The target is an XRE family transcriptional regulator from Leuconostoc.

Target sequence: MTLKINEKIDEKLNRINKTWYWLSKKSGISLGTLYPIKSGARTQITFSTMEKIADALDVSLDEFRTKK

Starting nanobody, numbered sequentially: QVQLVESGGALVQPGGSLRLSCAASGFTVRTYVMRWYRQAPGKEREWVAAIYPSGGSTTYEDSVKGRFTISRDDARNTVYLQMNSLKPEDTAVYYCAAIDLRERSSPYGAGQPRHWGQGTQVTVSS

Predicted structure:
């Protein structure tokens, strides 16, 4: 079983002992934008938003690719 | 009333095995991210393992991967941590925690565990 995008982001945060609040500050994305992503309500995330998330987490965008 | 109760901690010899339980009430474990943490004396609490709502996907901290298994029994509303090949460095108080990713206005901040158990002591010593 693979993690959904929100769960994968949560897993990466958990590994570095950081919160979604920290992600908001580090990425520059507001909590209002992140909350629908966190809850799983928004599964279609723009390239720009995903790039900011990946940069904040210091991981490749490839970590968040859905299946090929 | 939300409650998490850990049990199963014991004194074991190196190389031994132990199964911890986390019984939940007041919420359904299936819909939450359930995590185990541990805290050794004089150290900060650290994450150990998690089980996610999506088909029960599991993740582990690198030092326990291959030795520990987190699982969930939805019928008993209980999460387990099976610990094999125990080492003295696994000695800690183990805590169960729950996070609802769907929650927007958590008083503990976005993504922090909302609910914690009181802990169960695991001691690995000769």

Every structure and effect on binding described here is computed, not measured.

## Variant 1

Q: The binder's CDR3 residue L101 rests against target D10 and K38, hydrogen-bonding to K38 through its backbone. Is L101->D predicted to bind more strongly or more weakly than the template, the best design so far?

A: More weakly. D101 trades those contacts for a salt bridge to K38. Its negative charge probably sits poorly beside the acidic D10.

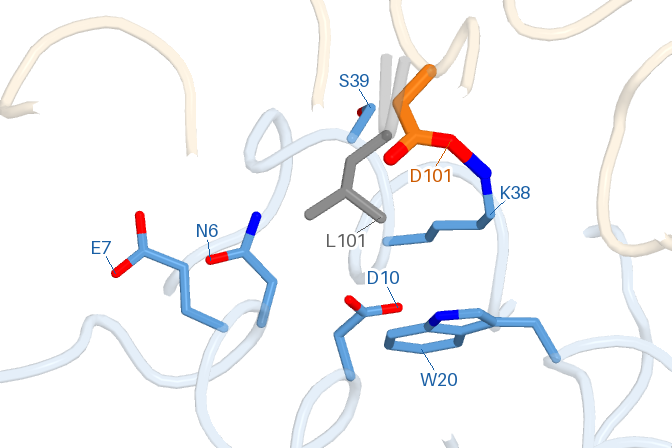
L101->D near target D10 and K38, with the old side chain gray, the new orange and target residues blue. Throughout, dashed lines are the polar contacts of just the one model drawn; the text counts only contacts that most of the models share.

## Variant 2

Q: Does L101->I, replacing the same leucine against target D10 and K38, strengthen the predicted hold?

A: No, it stays roughly where it was, and the template stands. I101 keeps the backbone bond and touches target S39. Another aliphatic side chain seems acceptable here.

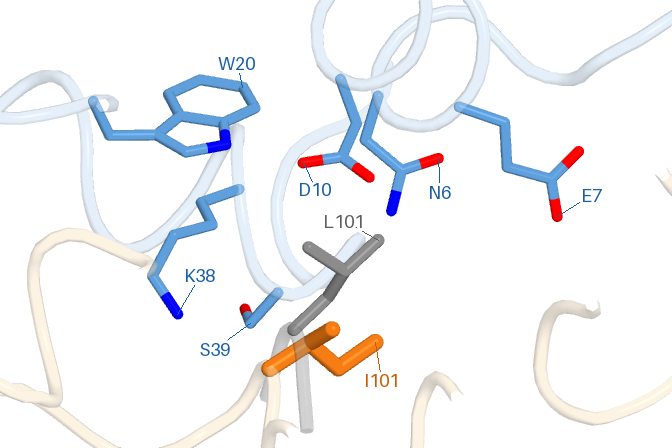
L101->I near target D10, K38 and S39.

## Variant 3

Q: In CDR3, D100 grazes target K38, while R104 lies against target Y35 and makes a backbone hydrogen bond to it. Are D100->N and R104->Y likely to strengthen binding?

A: No, they are predicted to weaken it. N100 still grazes K38, and Y104 meets Y35 without the hydrogen bond. Either mutation could be responsible.

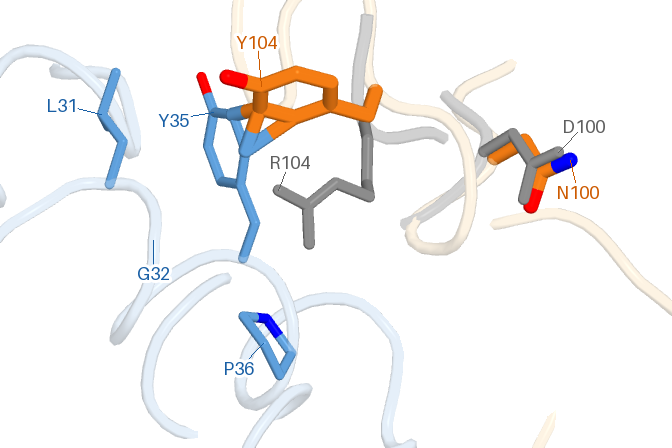
D100->N and R104->Y near target Y35 and P36.

## Variant 4

Q: CDR3 residues I99 and S106 make no lasting target contact. How do I99->E and S106->Q affect the bound state?

A: The modelled bound state is stabilised, and both mutations enter the template. The pose shifts, and E99 forms a salt bridge with target K38 despite lying near the like-charged D10. Q106 makes no stable contact, so the bridge is a plausible cause, though it is not tested alone.

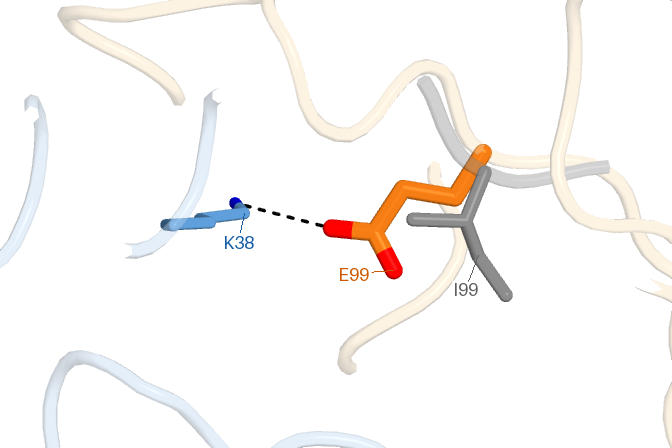
I99->E near target K38.

## Variant 5

Q: CDR1 residue R35 makes a salt bridge to target D10 and both touches and hydrogen-bonds to N14; CDR3 residue Y108 has no steady partner. After R35->K and Y108->W, is the binder expected to attach better?

A: No, about as before, so neither is kept. K35 preserves both polar links, and W108 brushes target Y21. A positive charge at 35 may be what counts.

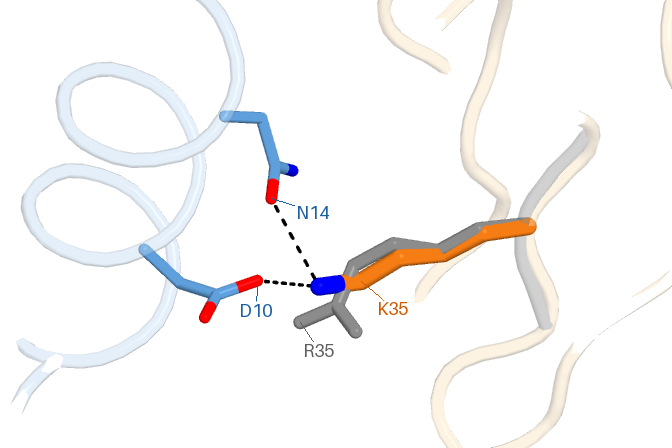
R35->K near target D10 and N14.

## Variant 6

Q: CDR2 residue Y52 lies against target L3, E7 and D10 and hydrogen-bonds to D10 and N14. With Y52->F, plus Y108->F at a position lacking stable contacts, does predicted binding drop?

A: Yes, sharply. F52 still touches E7 and D10 but loses L3 and both hydrogen bonds, while F108 remains unengaged. The missing hydroxyl at 52 is the likelier cause, although the mutations come together.

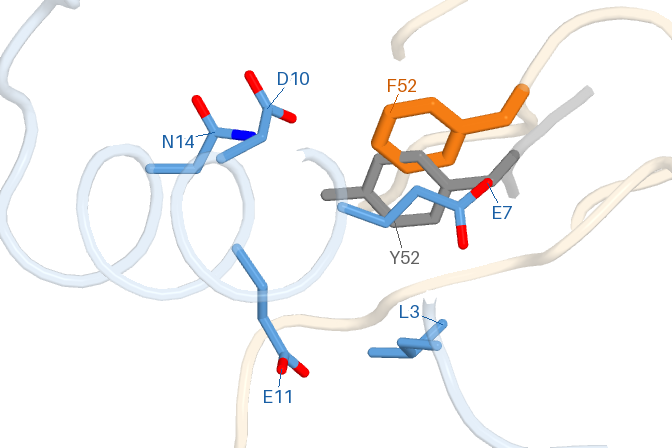
Y52->F near target E7, D10 and N14.

## Variant 7

Q: Y52->L alone replaces the tyrosine bonded to target D10 and N14. Is this a stronger or weaker predicted binder than the template?

A: A far weaker one, with no reliable bound arrangement. Leucine has neither the ring nor the hydroxyl, which probably anchor the binder on this target helix.

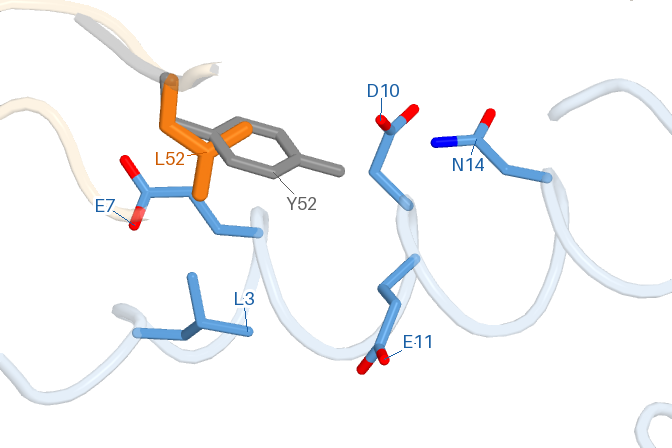
Y52->L overlaid on the template's pose, near target E7, D10 and N14.

## Variant 8

Q: The binder's R104 leans on target Y35, and its Y108 has no lasting contact. Do R104->G and Y108->G strengthen the hold?

A: Yes, predicted binding strengthens, and both join the template. G104 only skims target Y35, and G108 target Y21, while binder E103 gains a backbone hydrogen bond to target K38. Shedding bulk may let CDR3 settle more comfortably, but neither glycine can be credited separately.

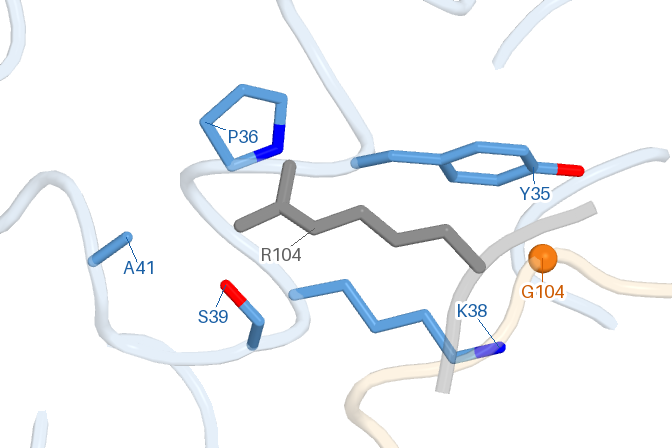
R104->G near target Y35 and K38.

## Variant 9

Q: CDR2 residue T59 touches target L3 and E11, and binder L101 touches target K38. Are T59->Y and L101->D likely to strengthen binding?

A: No, they are predicted to weaken it greatly, and no convincing pose emerges. Aspartate at 101 is already unfavourable alone, and tyrosine may add crowding at 59.

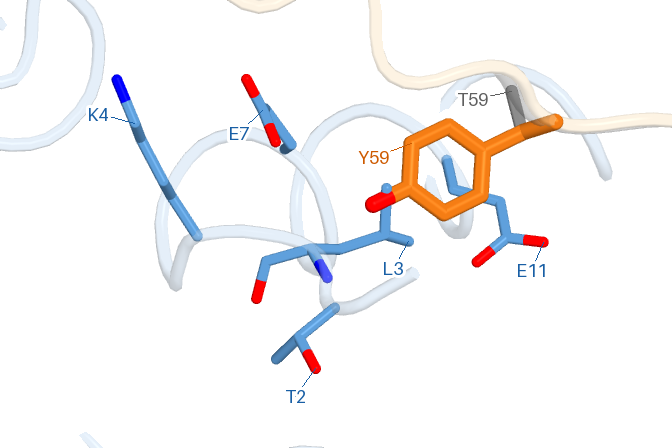
T59->Y overlaid on the template's pose, near target L3, E7 and E11.

## Variant 10

Q: T59->R and L101->Q replace the same partners of target L3, E11 and K38. What is their impact on the bound state?

A: The computed bound state is strongly destabilised. R59 forms salt bridges with target E7 and E11 but leaves L3 and approaches the positive K8. Q101 only grazes target N6, K38 and S39. Repulsion and lost nonpolar contact may outweigh the new bridges.

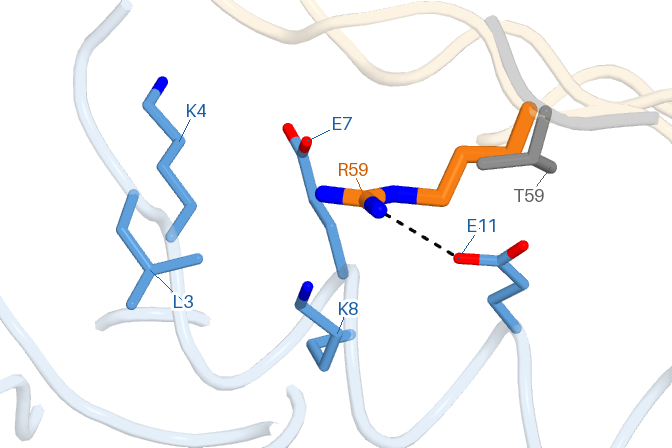
T59->R near target E7, K8 and E11.

## Variant 11

Q: Binder Y52 contacts target E7 and D10, and binder T59 contacts target L3 and E11. After Y52->R and T59->R, is attachment expected to improve?

A: No, it is predicted to be much poorer, and the binder cannot be placed confidently. Positive charge facing this acidic patch apparently cannot replace the original fit.

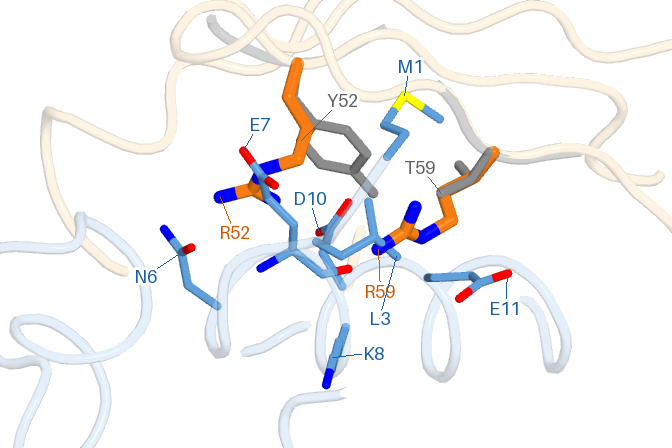
Y52->R and T59->R overlaid on the template's pose, near target E7, D10 and E11.

## Variant 12

Q: The template's L101 rests on target K38. With L101->F, does predicted binding drop?

A: No, it climbs, and F101 enters the template. The ring lies against both target D10 and K38. Its broader, uncharged surface probably fills the site better, even though binder R102 and E103 lose their contacts with target S39 and K38.

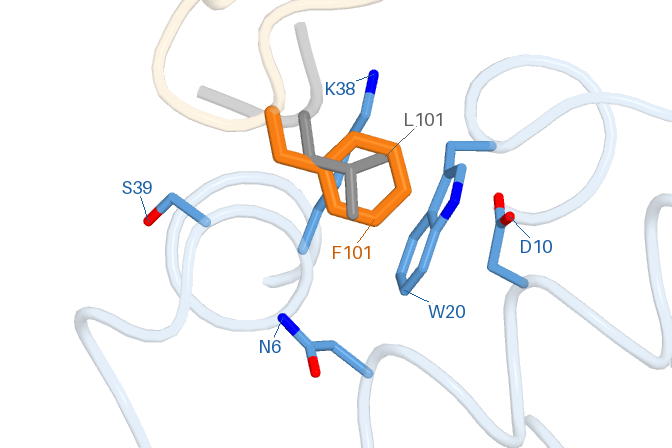
L101->F near target D10 and K38.

## Variant 13

Q: Binder Y52 covers target E7 and D10 and hydrogen-bonds to D10. Does Y52->T make a stronger or weaker predicted binder?

A: A much weaker one, without a dependable pose. Threonine has a hydroxyl but is probably too short to deliver it to D10 or replace the ring's surface.

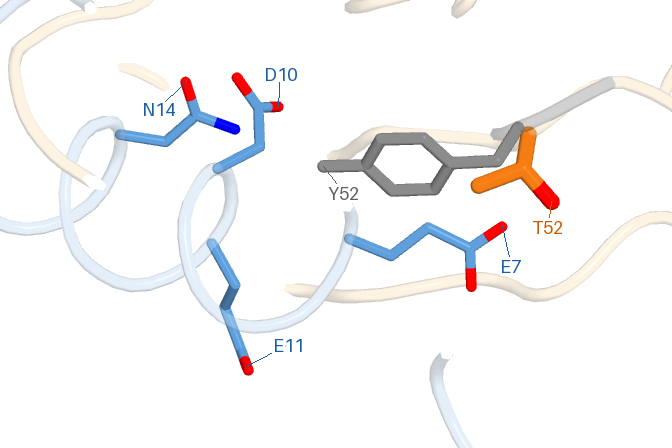
Y52->T overlaid on the template's pose, near target E7 and D10.

## Variant 14

Q: Binder T59 sits against target L3 and E11. Does T59->Y alone strengthen the hold?

A: No, predicted binding gets far weaker. Y59 touches target E7 and E11 and hydrogen-bonds to E7, but loses L3, as arginine does. The site seems to prefer a compact side chain over extra polar bonds.

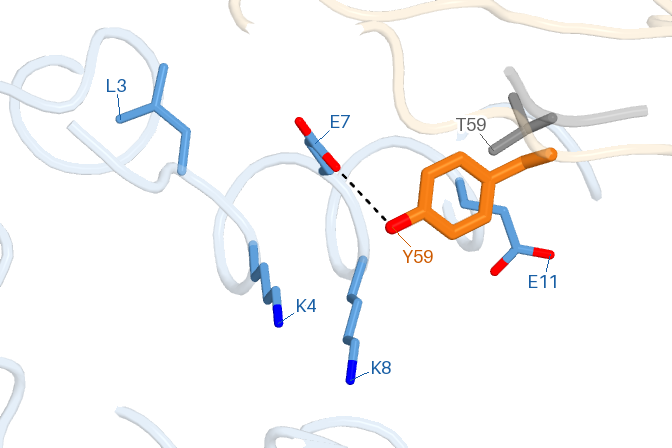
T59->Y near target L3, E7 and E11.

## Variant 15

Q: Binder Y52 engages target E7 and D10, while CDR3 residue A110 brushes target Y35. Are Y52->L and A110->S likely to strengthen binding?

A: No, a large loss is predicted, and no trustworthy pose is found. This echoes Y52->L alone, suggesting that serine at 110 cannot make up for the tyrosine.

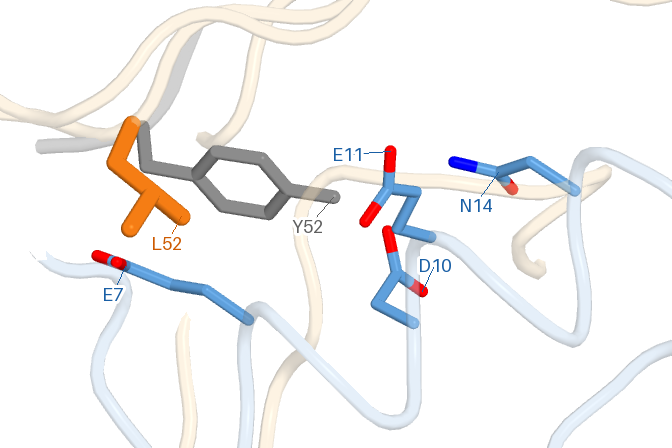
Y52->L overlaid on the template's pose, near target E7 and D10.

## Variant 16

Q: Binder E99 pairs with target K38, and binder F101 covers target D10 and K38. How do the reversions E99->I and F101->L affect the bound state?

A: The modelled bound state is greatly destabilised. I99 has no stable contact, while L101 touches target E7, D10 and K38 and makes a backbone bond to K38. Losing the salt bridge probably adds to the cost of losing the ring.

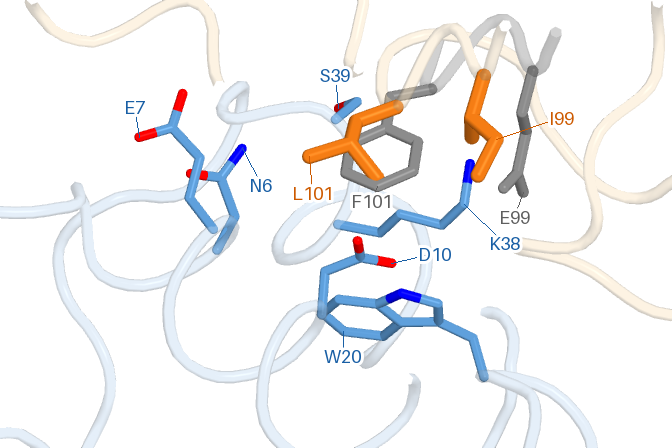
E99->I and F101->L near target D10 and K38.

## Variant 17

Q: Binder R35 has a salt bridge to target D10 and a hydrogen bond to N14. With R35->D, does predicted binding drop?

A: Yes, steeply, leaving the pose uncertain. Aspartate would be expected to repel D10, whereas the tolerated lysine keeps the attraction.

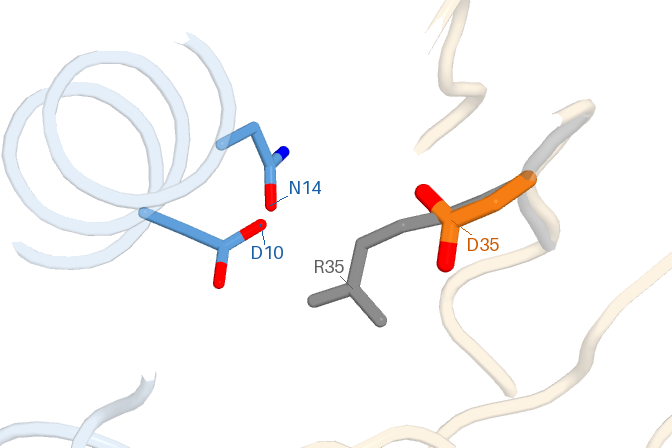
R35->D overlaid on the template's pose, near target D10 and N14.

## What the predictions favour

The best design carries I99->E, L101->F, R104->G, S106->Q and Y108->G. It has a confidently modelled interface and is predicted to bind far better than the start.

Final sequence: QVQLVESGGALVQPGGSLRLSCAASGFTVRTYVMRWYRQAPGKEREWVAAIYPSGGSTTYEDSVKGRFTISRDDARNTVYLQMNSLKPEDTAVYYCAAEDFREGSQPGGAGQPRHWGQGTQVTVSS

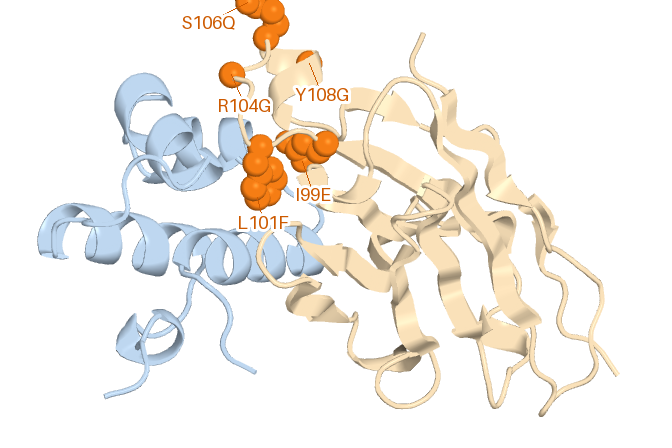
The final complex, with the target pale blue, the binder pale orange and mutated side chains as orange spheres.

The predictions favour a binder built around target D10 and K38. Facing D10, binder position 35 should be positive, either arginine or lysine, and 52 should be tyrosine, offering both ring and hydroxyl. Beside K38, phenylalanine does best among the residues tried at 101, and glutamate at 99 probably helps through its salt bridge. A compact threonine at 59 suits target L3 and E11, and glycines at 104 and 108 are favoured as a pair. Framework residues W47, Y60 and D62 hold target R15, though no variant tests them.

The changes to avoid are an acidic residue at binder position 35 or 101, loss of the tyrosine at 52, and bulk at 59, even when the mutation offers a new salt bridge or hydrogen bond.